# Side-chain substitutions in a minibinder for a Helicobacter glutamine amidotransferase domain

The target is a glutamine amidotransferase domain-containing protein from Helicobacter.

Target sequence: MRLGVTQRIYYYEAYDEYWECLDSRLYTFLRECGFESIGLSCTQSAEDILEICDGIVLSGGNDIGTYKQRDIFEHNLIACALNRHKKILGICRGMQMIAAFFGSKLKRSSHAIGYSHELQGVFNHRVTSFHNYTIDSLPYSFSILASVDNEIEAIENGKSLGIMWHPEREVDQKTRNIDKQVITSFFRGDMI

Starting binder sequence: PNFSYPEEDLDEIYRLLAEIFGSGLTDEEYAEVIEIQQDANEQEKPAEELIEKLRELLEEVRR

Co-folded model of the target and the binder:
């Protein structure tokens, strides 16, 4: 199973260059789940991508609104994937993109960067916050899978899964194995 | 929602959205497609009405 993974934009000011890049730990994490993954450029055709990819991973990084080209590209990917009945995972910003596509807005998170907390809901393992924003509401037709302190941390609707933490950064093997099972089961069509 | 869109109508909506987002959009056109998309998410309007709006917008974006 091949997954297309979106990349963040990094502006290298010294040379006025725009780089597309991704934390390599996400590629490593997806390989541990048994997936082949390819990095996507926001300059590519979403139709062409979905012809060769079985699913999409929306990565973290840039706040929504910072790079319009990335925002538009990821909206296009979501629409194309939904039309082709292919699954979408959103990680951190990626969950925010899914939620925004389905009508939610963002609000400032009350969690400090580096805050470790136990999830409440279907998932109850410990995760660490690395985000400045959370979603303000559950999108229509989605279920909450996890929350903490009245902030939604995970959502799903069968075709899309969003999580606000970064499974690729987990060092505790028990926690890491939980997230590998969740993500593998989601893409392979097993029950979460 | 006052409507339950059959999968065929959702597929057409998502197909049209993908074609529109894949086009070069002005800021005004981007705002318009987002508004139609939100109407589709809410399912408070007939799917046929939204499909027609999306087809008209796609024609405009393609000239």
């Amino acid at each position: 199973m091949r997954l297309g993974v979106t990349q963040r934009i990094y502006y290298y000011e010294a040379y006025d260059e725009y780089w597309e890049c991704l934390d390599s730990r996400l590629y490593t994490f997806l390989r541990e789940c048994g997936f082949e993954s390819i990095g996507l450029s926001c300059t590519q055709s979403a139709e062409d991508i979905l012809e060769i990819c079985d699913g999409i991973v929306l990565s973290g990084g840039n706040d929504i609104g910072t790079y319009k080209q990335r925002d538009i590209f990821e909206h296009n990917l979501i629409a194309c994937a939904l039309n082709r009945h292919k699954k979408i995972l959103g990680i951190c910003r990626g969950m925010q993109m899914i939620a925004a596509f389905f009508g939610s807005k963002l609000k400032r998170s009350s969690h400090a960067i580096g805050y470790s907390h136990e999830l409440q809901g279907v998932f109850n393992h410990r995760v660490t916050s690395f985000h400045n924003y959370t979603i303000d509401s559950l999108p229509y037709s989605f279920s909450i899978l996890a929350s903490v302190d009245n902030e939604i941390e995970a959502i799903e609707n069968g075709k899309s899964l969003g999580i606000m933490w970064h499974p690729e950064r987990e060092v505790d093997q028990k926690t890491r194995n939980i997230d590998k099972q969740v993500i593998t089961s989601f893409f392979r069509g097993d029950m979460i | 929602p006052n409507f339950s869109y059959p999968e065929e109508d959702l597929d057409e909506i998502y197909r049209l959205l993908a074609e529109i987002f894949g086009s070069g959009l002005t800021d005004e056109e981007y705002a318009e497609v987002i508004e139609i998309q939100q109407d589709a998410n809410e399912q408070e309007k007939p799917a046929e009405e939204l499909i027609e709006k999306l087809r008209e917008l796609l024609e405009e974006v393609r000239r």

Every structure and binding effect described here is a computational prediction, not a measurement.

## Round 1: Ile34Leu

Ile34, in the binder's second helix, only grazes the target's His75. With leucine in its place, the design is predicted to bind far better, and it becomes the parent sequence.

Leu34 rests against His75, and binder Tyr30 gains contact with target Lys68, although binder Gln37 loses a hydrogen bond to the backbone of target Phe101. Leucine branches farther from the backbone than isoleucine, which probably suits both the helix and the reach to the histidine ring.

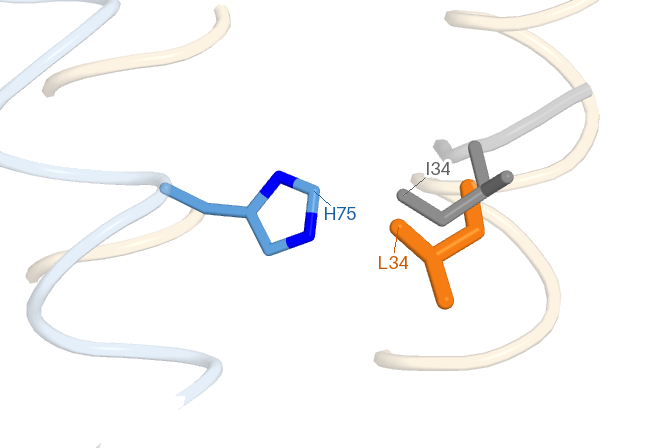
Ile34Leu beside His75, with the old side chain in gray, the new one in orange and target residues in blue. Only one of the repeated predictions is pictured each time, with dashes for its possible hydrogen bonds; the description keeps to bonds found in a majority of the models.

## Round 2: Asp11Asn + Leu17Ala + Phe21Leu

All three positions lie in the first helix. Asp11 hydrogen-bonds to target Asn83 and His85, Leu17 brushes target Ala79 and Phe101, and Phe21 lies against target His75 and Asn76. The variant underperforms in silico by a wide margin.

No reliable binding geometry emerges. Shrinking two hydrophobic side chains may leave this face underfilled, but the three effects cannot be separated.

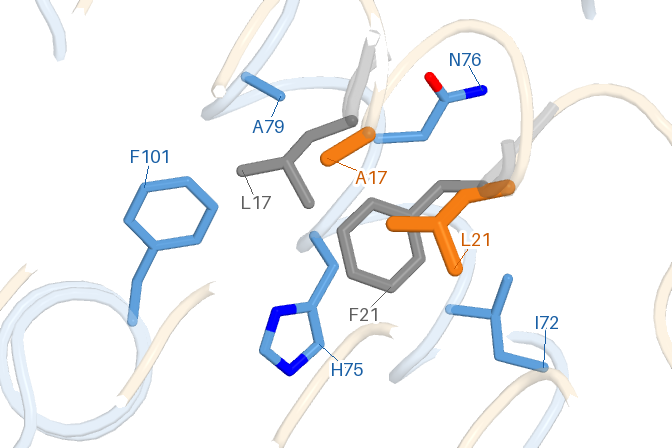
Phe21Leu and Leu17Ala, overlaid on the parent's pose, with target Ile72, His75, Asn76, Ala79 and Phe101.

## Round 3: Gln38Tyr

Gln38, in the second helix, has no lasting contact with the target. Tyrosine here is expected to hurt greatly.

The variant cannot be placed on the target with confidence. The ring may be hard to accommodate, though the parent's contacts offer no explanation.

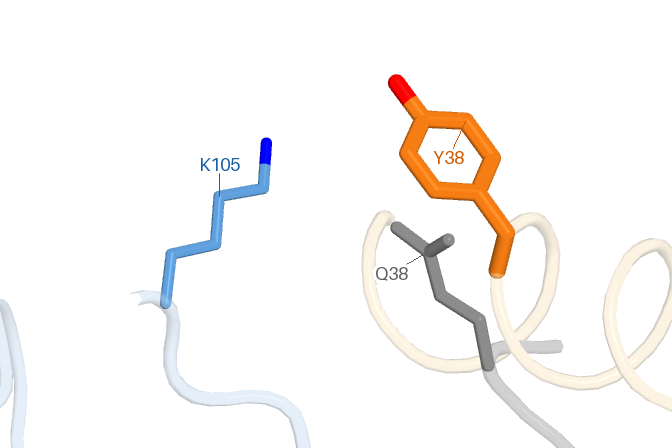
Gln38Tyr near target Lys105.

## Round 4: Ala31Glu

Ala31, also in the second helix, makes no consistent target contact. Predicted binding is essentially unchanged with glutamate, and the parent sequence stays.

Glu31 finds no steady partner either, so the added charge appears to be merely tolerated.

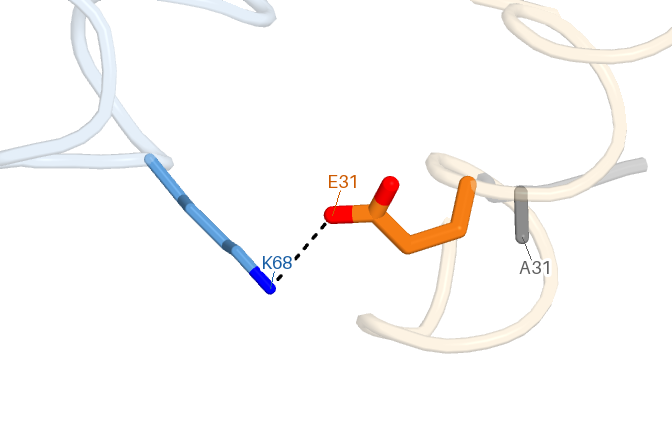
Ala31Glu near target Lys68.

## Round 5: Gly22Ser + Ala31Glu + Gln38Tyr

Gly22, in the first helix, skims target Asn76, while Ala31 and Gln38 have no steady partners. This combination is expected to be a much weaker binder.

Ser22 still only skims Asn76, and Glu31 remains unpaired. Tyr38 meets target Gly103, and binder Gln37 recovers its hydrogen bond to the target's Phe101 backbone. These gains do not explain the decline, which echoes that of Gln38Tyr alone.

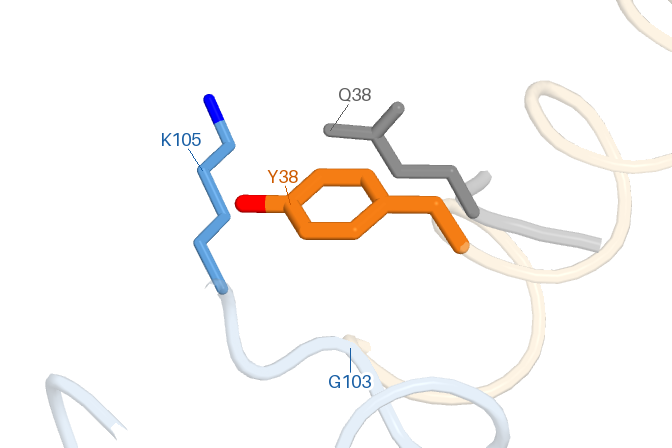
Gln38Tyr with target Gly103 and Lys105.

## Round 6: Asp11Asn + Ala31Glu + Val33Leu

Asp11 hydrogen-bonds to target Asn83 and His85, whereas Ala31 and its second-helix neighbor Val33 do not engage the target. The variant outperforms the parent in silico, and all three substitutions are carried forward.

The binder shifts on the target. Asn11 only brushes its former partners, Leu33 stays uninvolved, and Glu31 forms a salt bridge with target Lys68 as binder Asp27 loses its own. Binder Tyr14 and Leu17 settle against target Phe102 and Phe101, respectively, and binder Tyr30 hydrogen-bonds to His75. Binder Gln37 and Asn41 lose contacts with Phe101.

Better hydrophobic packing in the new position may account for the gain. Ala31Glu was neutral alone, so the benefit seems to require one or both of its companions.

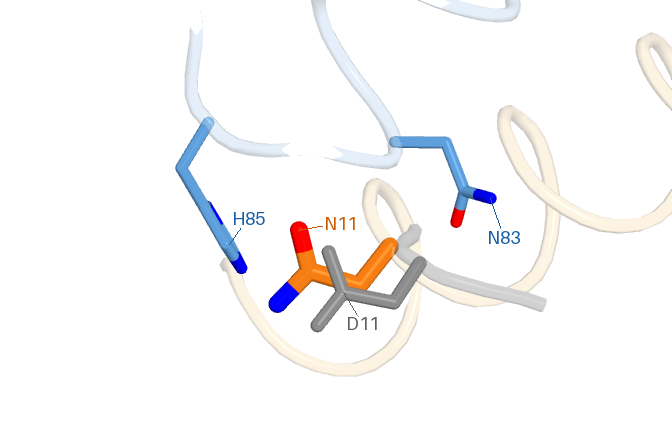
Asp11Asn beside target Asn83 and His85.

## Round 7: Phe21Ile

In the new parent, Phe21 covers Ile72, His75 and Asn76 on a target helix. The isoleucine variant is predicted to bind worse.

Ile21 keeps His75 and Asn76 and reaches target Phe101, but lets go of Ile72. Binder Tyr14 trades packing on target Asn83 for a hydrogen bond to Asn157, and Tyr30 leaves target Lys68. A broad aromatic ring probably spans this surface better than a compact, branched side chain.

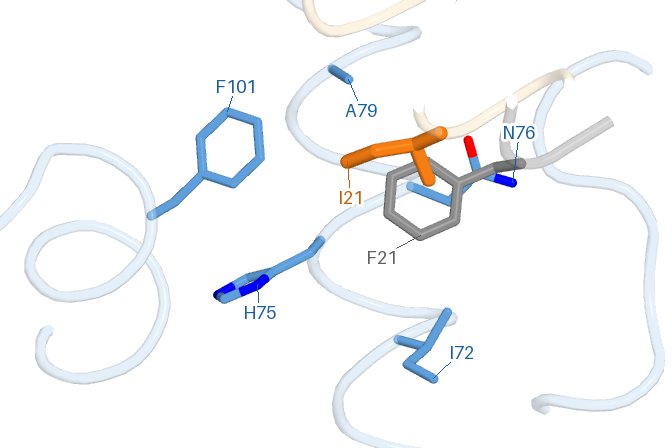
Phe21Ile among target Ile72, His75, Asn76, Ala79 and Phe101.

## Round 8: Phe21Leu + Glu42Leu

Phe21 contacts target Ile72, His75 and Asn76, and Glu42, in the second helix, forms a salt bridge with target Lys105. Replacing both with leucine is expected to hurt.

Leu21 also misses Ile72, and the uncharged Leu42 has no steady partner. Target Lys68 switches from binder Glu31 back to Asp27, and binder Asn41 engages target Phe101 and Phe102 while Tyr14 loses Phe102. Either the lost ring or the lost charge could be responsible.

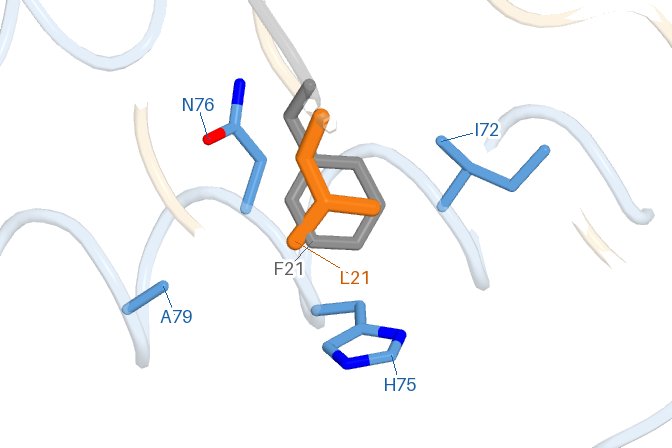
Phe21Leu with target Ile72, His75, Asn76 and Ala79.

## Round 9: Ser4Tyr + Glu31Asp + Glu42Gln

Ser4, in the binder's N-terminal loop, hydrogen-bonds to target Ser141. Glu31 and Glu42 pair with target Lys68 and Lys105. The result is expected to be a far weaker binder.

Its position on the target is uncertain. Aspartate shortens one acid, glutamine neutralizes the other, and tyrosine adds bulk at a small polar site, so any of these interactions could suffer.

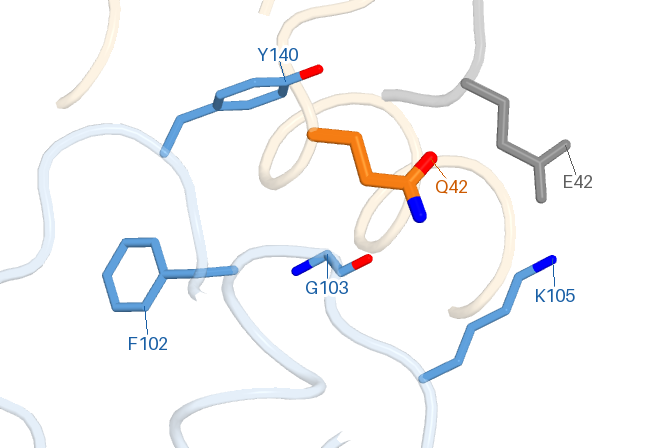
Glu42Gln, overlaid on the parent's pose, with target Phe102, Gly103, Lys105 and Tyr140.

## Round 10: Tyr14Gln + Leu34Gly

Tyr14, in the first helix, nestles against target Leu82, Asn83, Phe101 and Phe102. Leu34 now only grazes target His75. In silico, the variant underperforms severely.

No dependable complex is obtained. Glutamine probably cannot replace a ring in this largely hydrophobic patch, and glycine may destabilize the second helix.

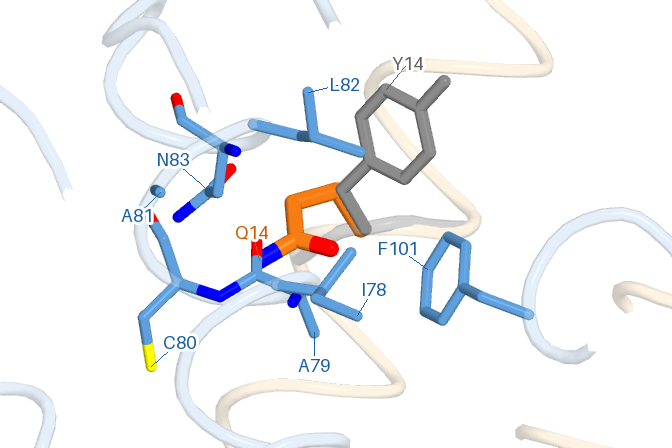
Tyr14Gln, overlaid on the parent's pose, with nearby target residues including Leu82, Asn83 and Phe101.

## Round 11: Pro1Ile + Ala18Ile + Tyr30Arg

The N-terminal Pro1 rests on target Phe101 and Phe102, and Ala18, in the first helix, lightly touches target Glu47, Ala79 and Cys80. Tyr30, in the second, lies against target Lys68, Ile72 and His75, hydrogen-bonding to the last. Together the substitutions are predicted to bind much worse.

The binding mode is unresolved. Arginine would put positive charge beside Lys68, and isoleucine may crowd position 18, but neither is tested alone.

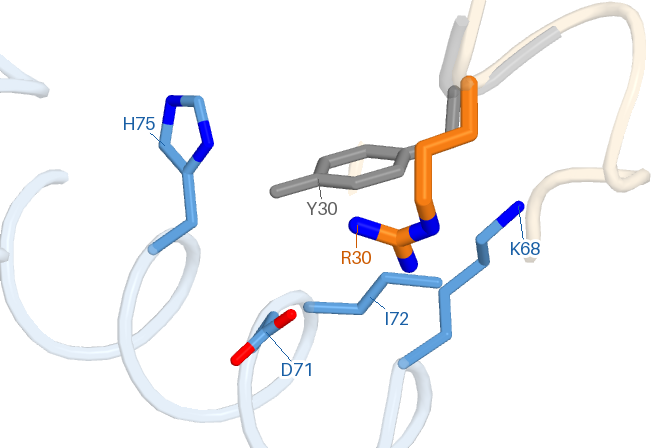
Tyr30Arg, overlaid on the parent's pose, with target Lys68, Asp71, Ile72 and His75.

## Round 12: Phe3Trp + Arg15Tyr + Phe21Ile

Phe3, in the N-terminal loop, contacts target Phe102, Ser141, Phe142 and Asn157. Arg15, in the first helix, brushes target Asn83, and Phe21 covers target Ile72, His75 and Asn76. This set is expected to hurt badly.

Trp3 moves onto target Tyr140, as does binder Leu10, and makes a main-chain hydrogen bond with Ser141. Tyr15 remains peripheral. Ile21 again exchanges Ile72 for Phe101, while Tyr14 and Tyr30 lose their packing on Asn83 and Lys68. The decline exceeds that of Phe21Ile alone, suggesting a further cost from the other changes.

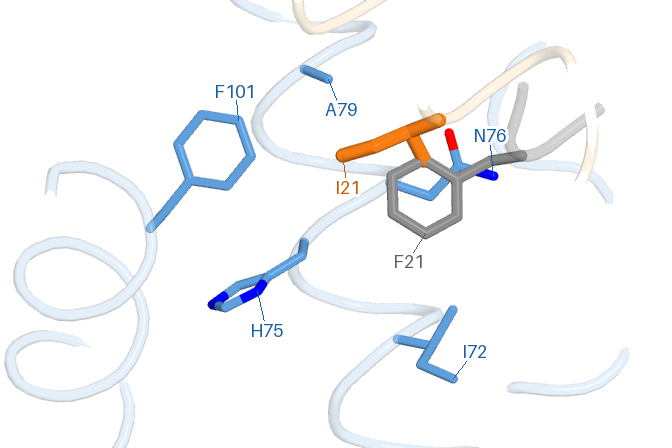
Phe21Ile with target Ile72, His75, Asn76, Ala79 and Phe101.

## Round 13: Pro1Asn

Pro1 sits against the target's Phe101 and Phe102. Asparagine makes this a much weaker binder in the prediction.

No convincing arrangement is found. A flexible, polar residue is plausibly a poor substitute for proline's rigid, nonpolar ring beside these aromatics.

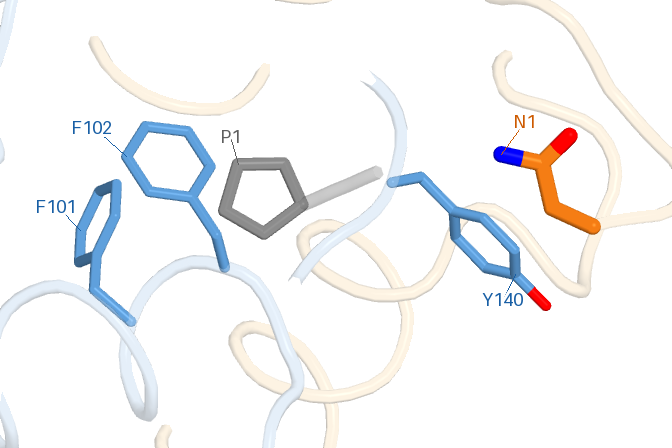
Pro1Asn, overlaid on the parent's pose, with target Phe101, Phe102 and Tyr140.

## Round 14: Gln38Tyr

Gln38 has no steady partner in the current parent either. The tyrosine variant is predicted to bind far worse.

As in round 3, it cannot be positioned reliably, and the contacts give no reason.

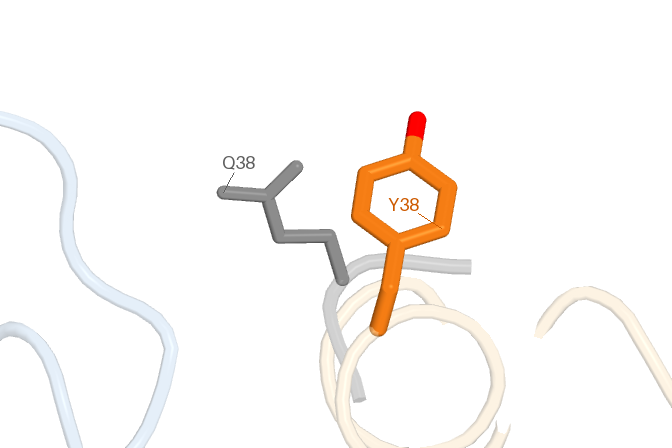
Gln38Tyr, with no target residue close enough to be drawn.

## Round 15: Gln38Tyr + Lys45Leu

Neither Gln38 nor Lys45, in the loop after the second helix, holds a contact with the target. The pair is expected to help, and both substitutions are kept.

Tyr38 lies against target Lys105, whose salt bridge passes from binder Glu42 to Glu35, and binder Phe21 extends to target Ala79. A tyrosine ring can pack well along a lysine's hydrocarbon chain. Yet the only difference from round 14 is Leu45, which has no steady target contact. Its effect is presumably indirect, and whether it would help without Tyr38 is untested.

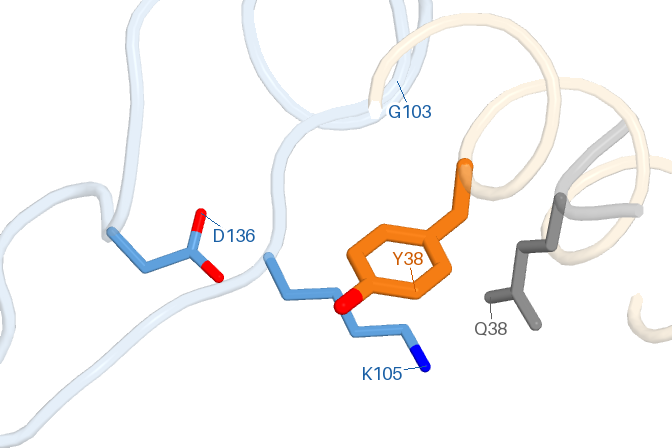
Gln38Tyr with target Gly103, Lys105 and Asp136.

## The resulting design

The best design overall comes from round 15 and carries Asp11Asn + Ala31Glu + Val33Leu + Ile34Leu + Gln38Tyr + Lys45Leu. It is predicted to bind far better than the starting binder, with a confidently modelled interface.

Final binder sequence: PNFSYPEEDLNEIYRLLAEIFGSGLTDEEYEELLEIQYDANEQELPAEELIEKLRELLEEVRR

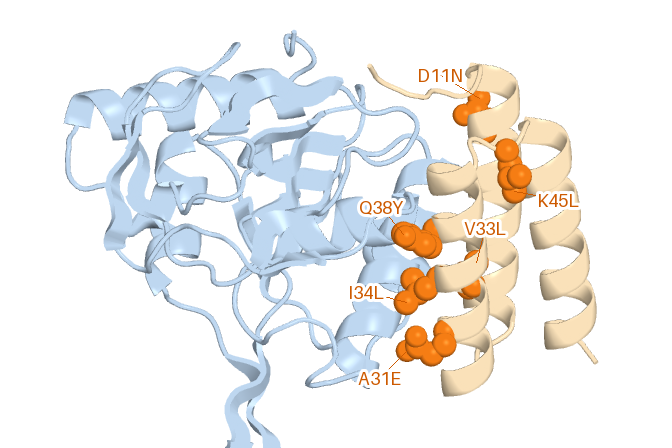
The final complex, with the target in pale blue, the binder in pale orange and side chains that differ from the start as orange spheres.

## What this target wants from a binder

The predictions favor aromatic side chains along the target's helical surface: binder Tyr14 against Leu82, Asn83 and Phe102, Phe21 across Ile72, His75, Asn76 and Ala79, and Tyr30 against Lys68, Asp71, Ile72 and His75. Binder Leu17 and the small Ala18 fill in against target Phe101 and Ala79. Leucine is preferred to isoleucine at position 34, although its contact with His75 fades in later designs.

Target Tyr140 and Ser141 form another anchor in the final model. The binder's N-terminal loop runs along them with backbone hydrogen bonds, and binder Phe3, Tyr5, Leu10 and Leu50 gather around Tyr140. The amides Gln37 and Asn41 add hydrogen bonds to Tyr140 and the nearby target backbone. Target Lys68 and Lys105 are matched by acids, here Glu31 and Glu35, though the partners vary between designs.

The predictions argue against aliphatic replacements for Phe21, asparagine for Pro1, and Tyr38 without Leu45. They also disfavor removing the rings at positions 14 and 30 or altering the lysine-paired glutamates, but that evidence comes only from combined substitutions.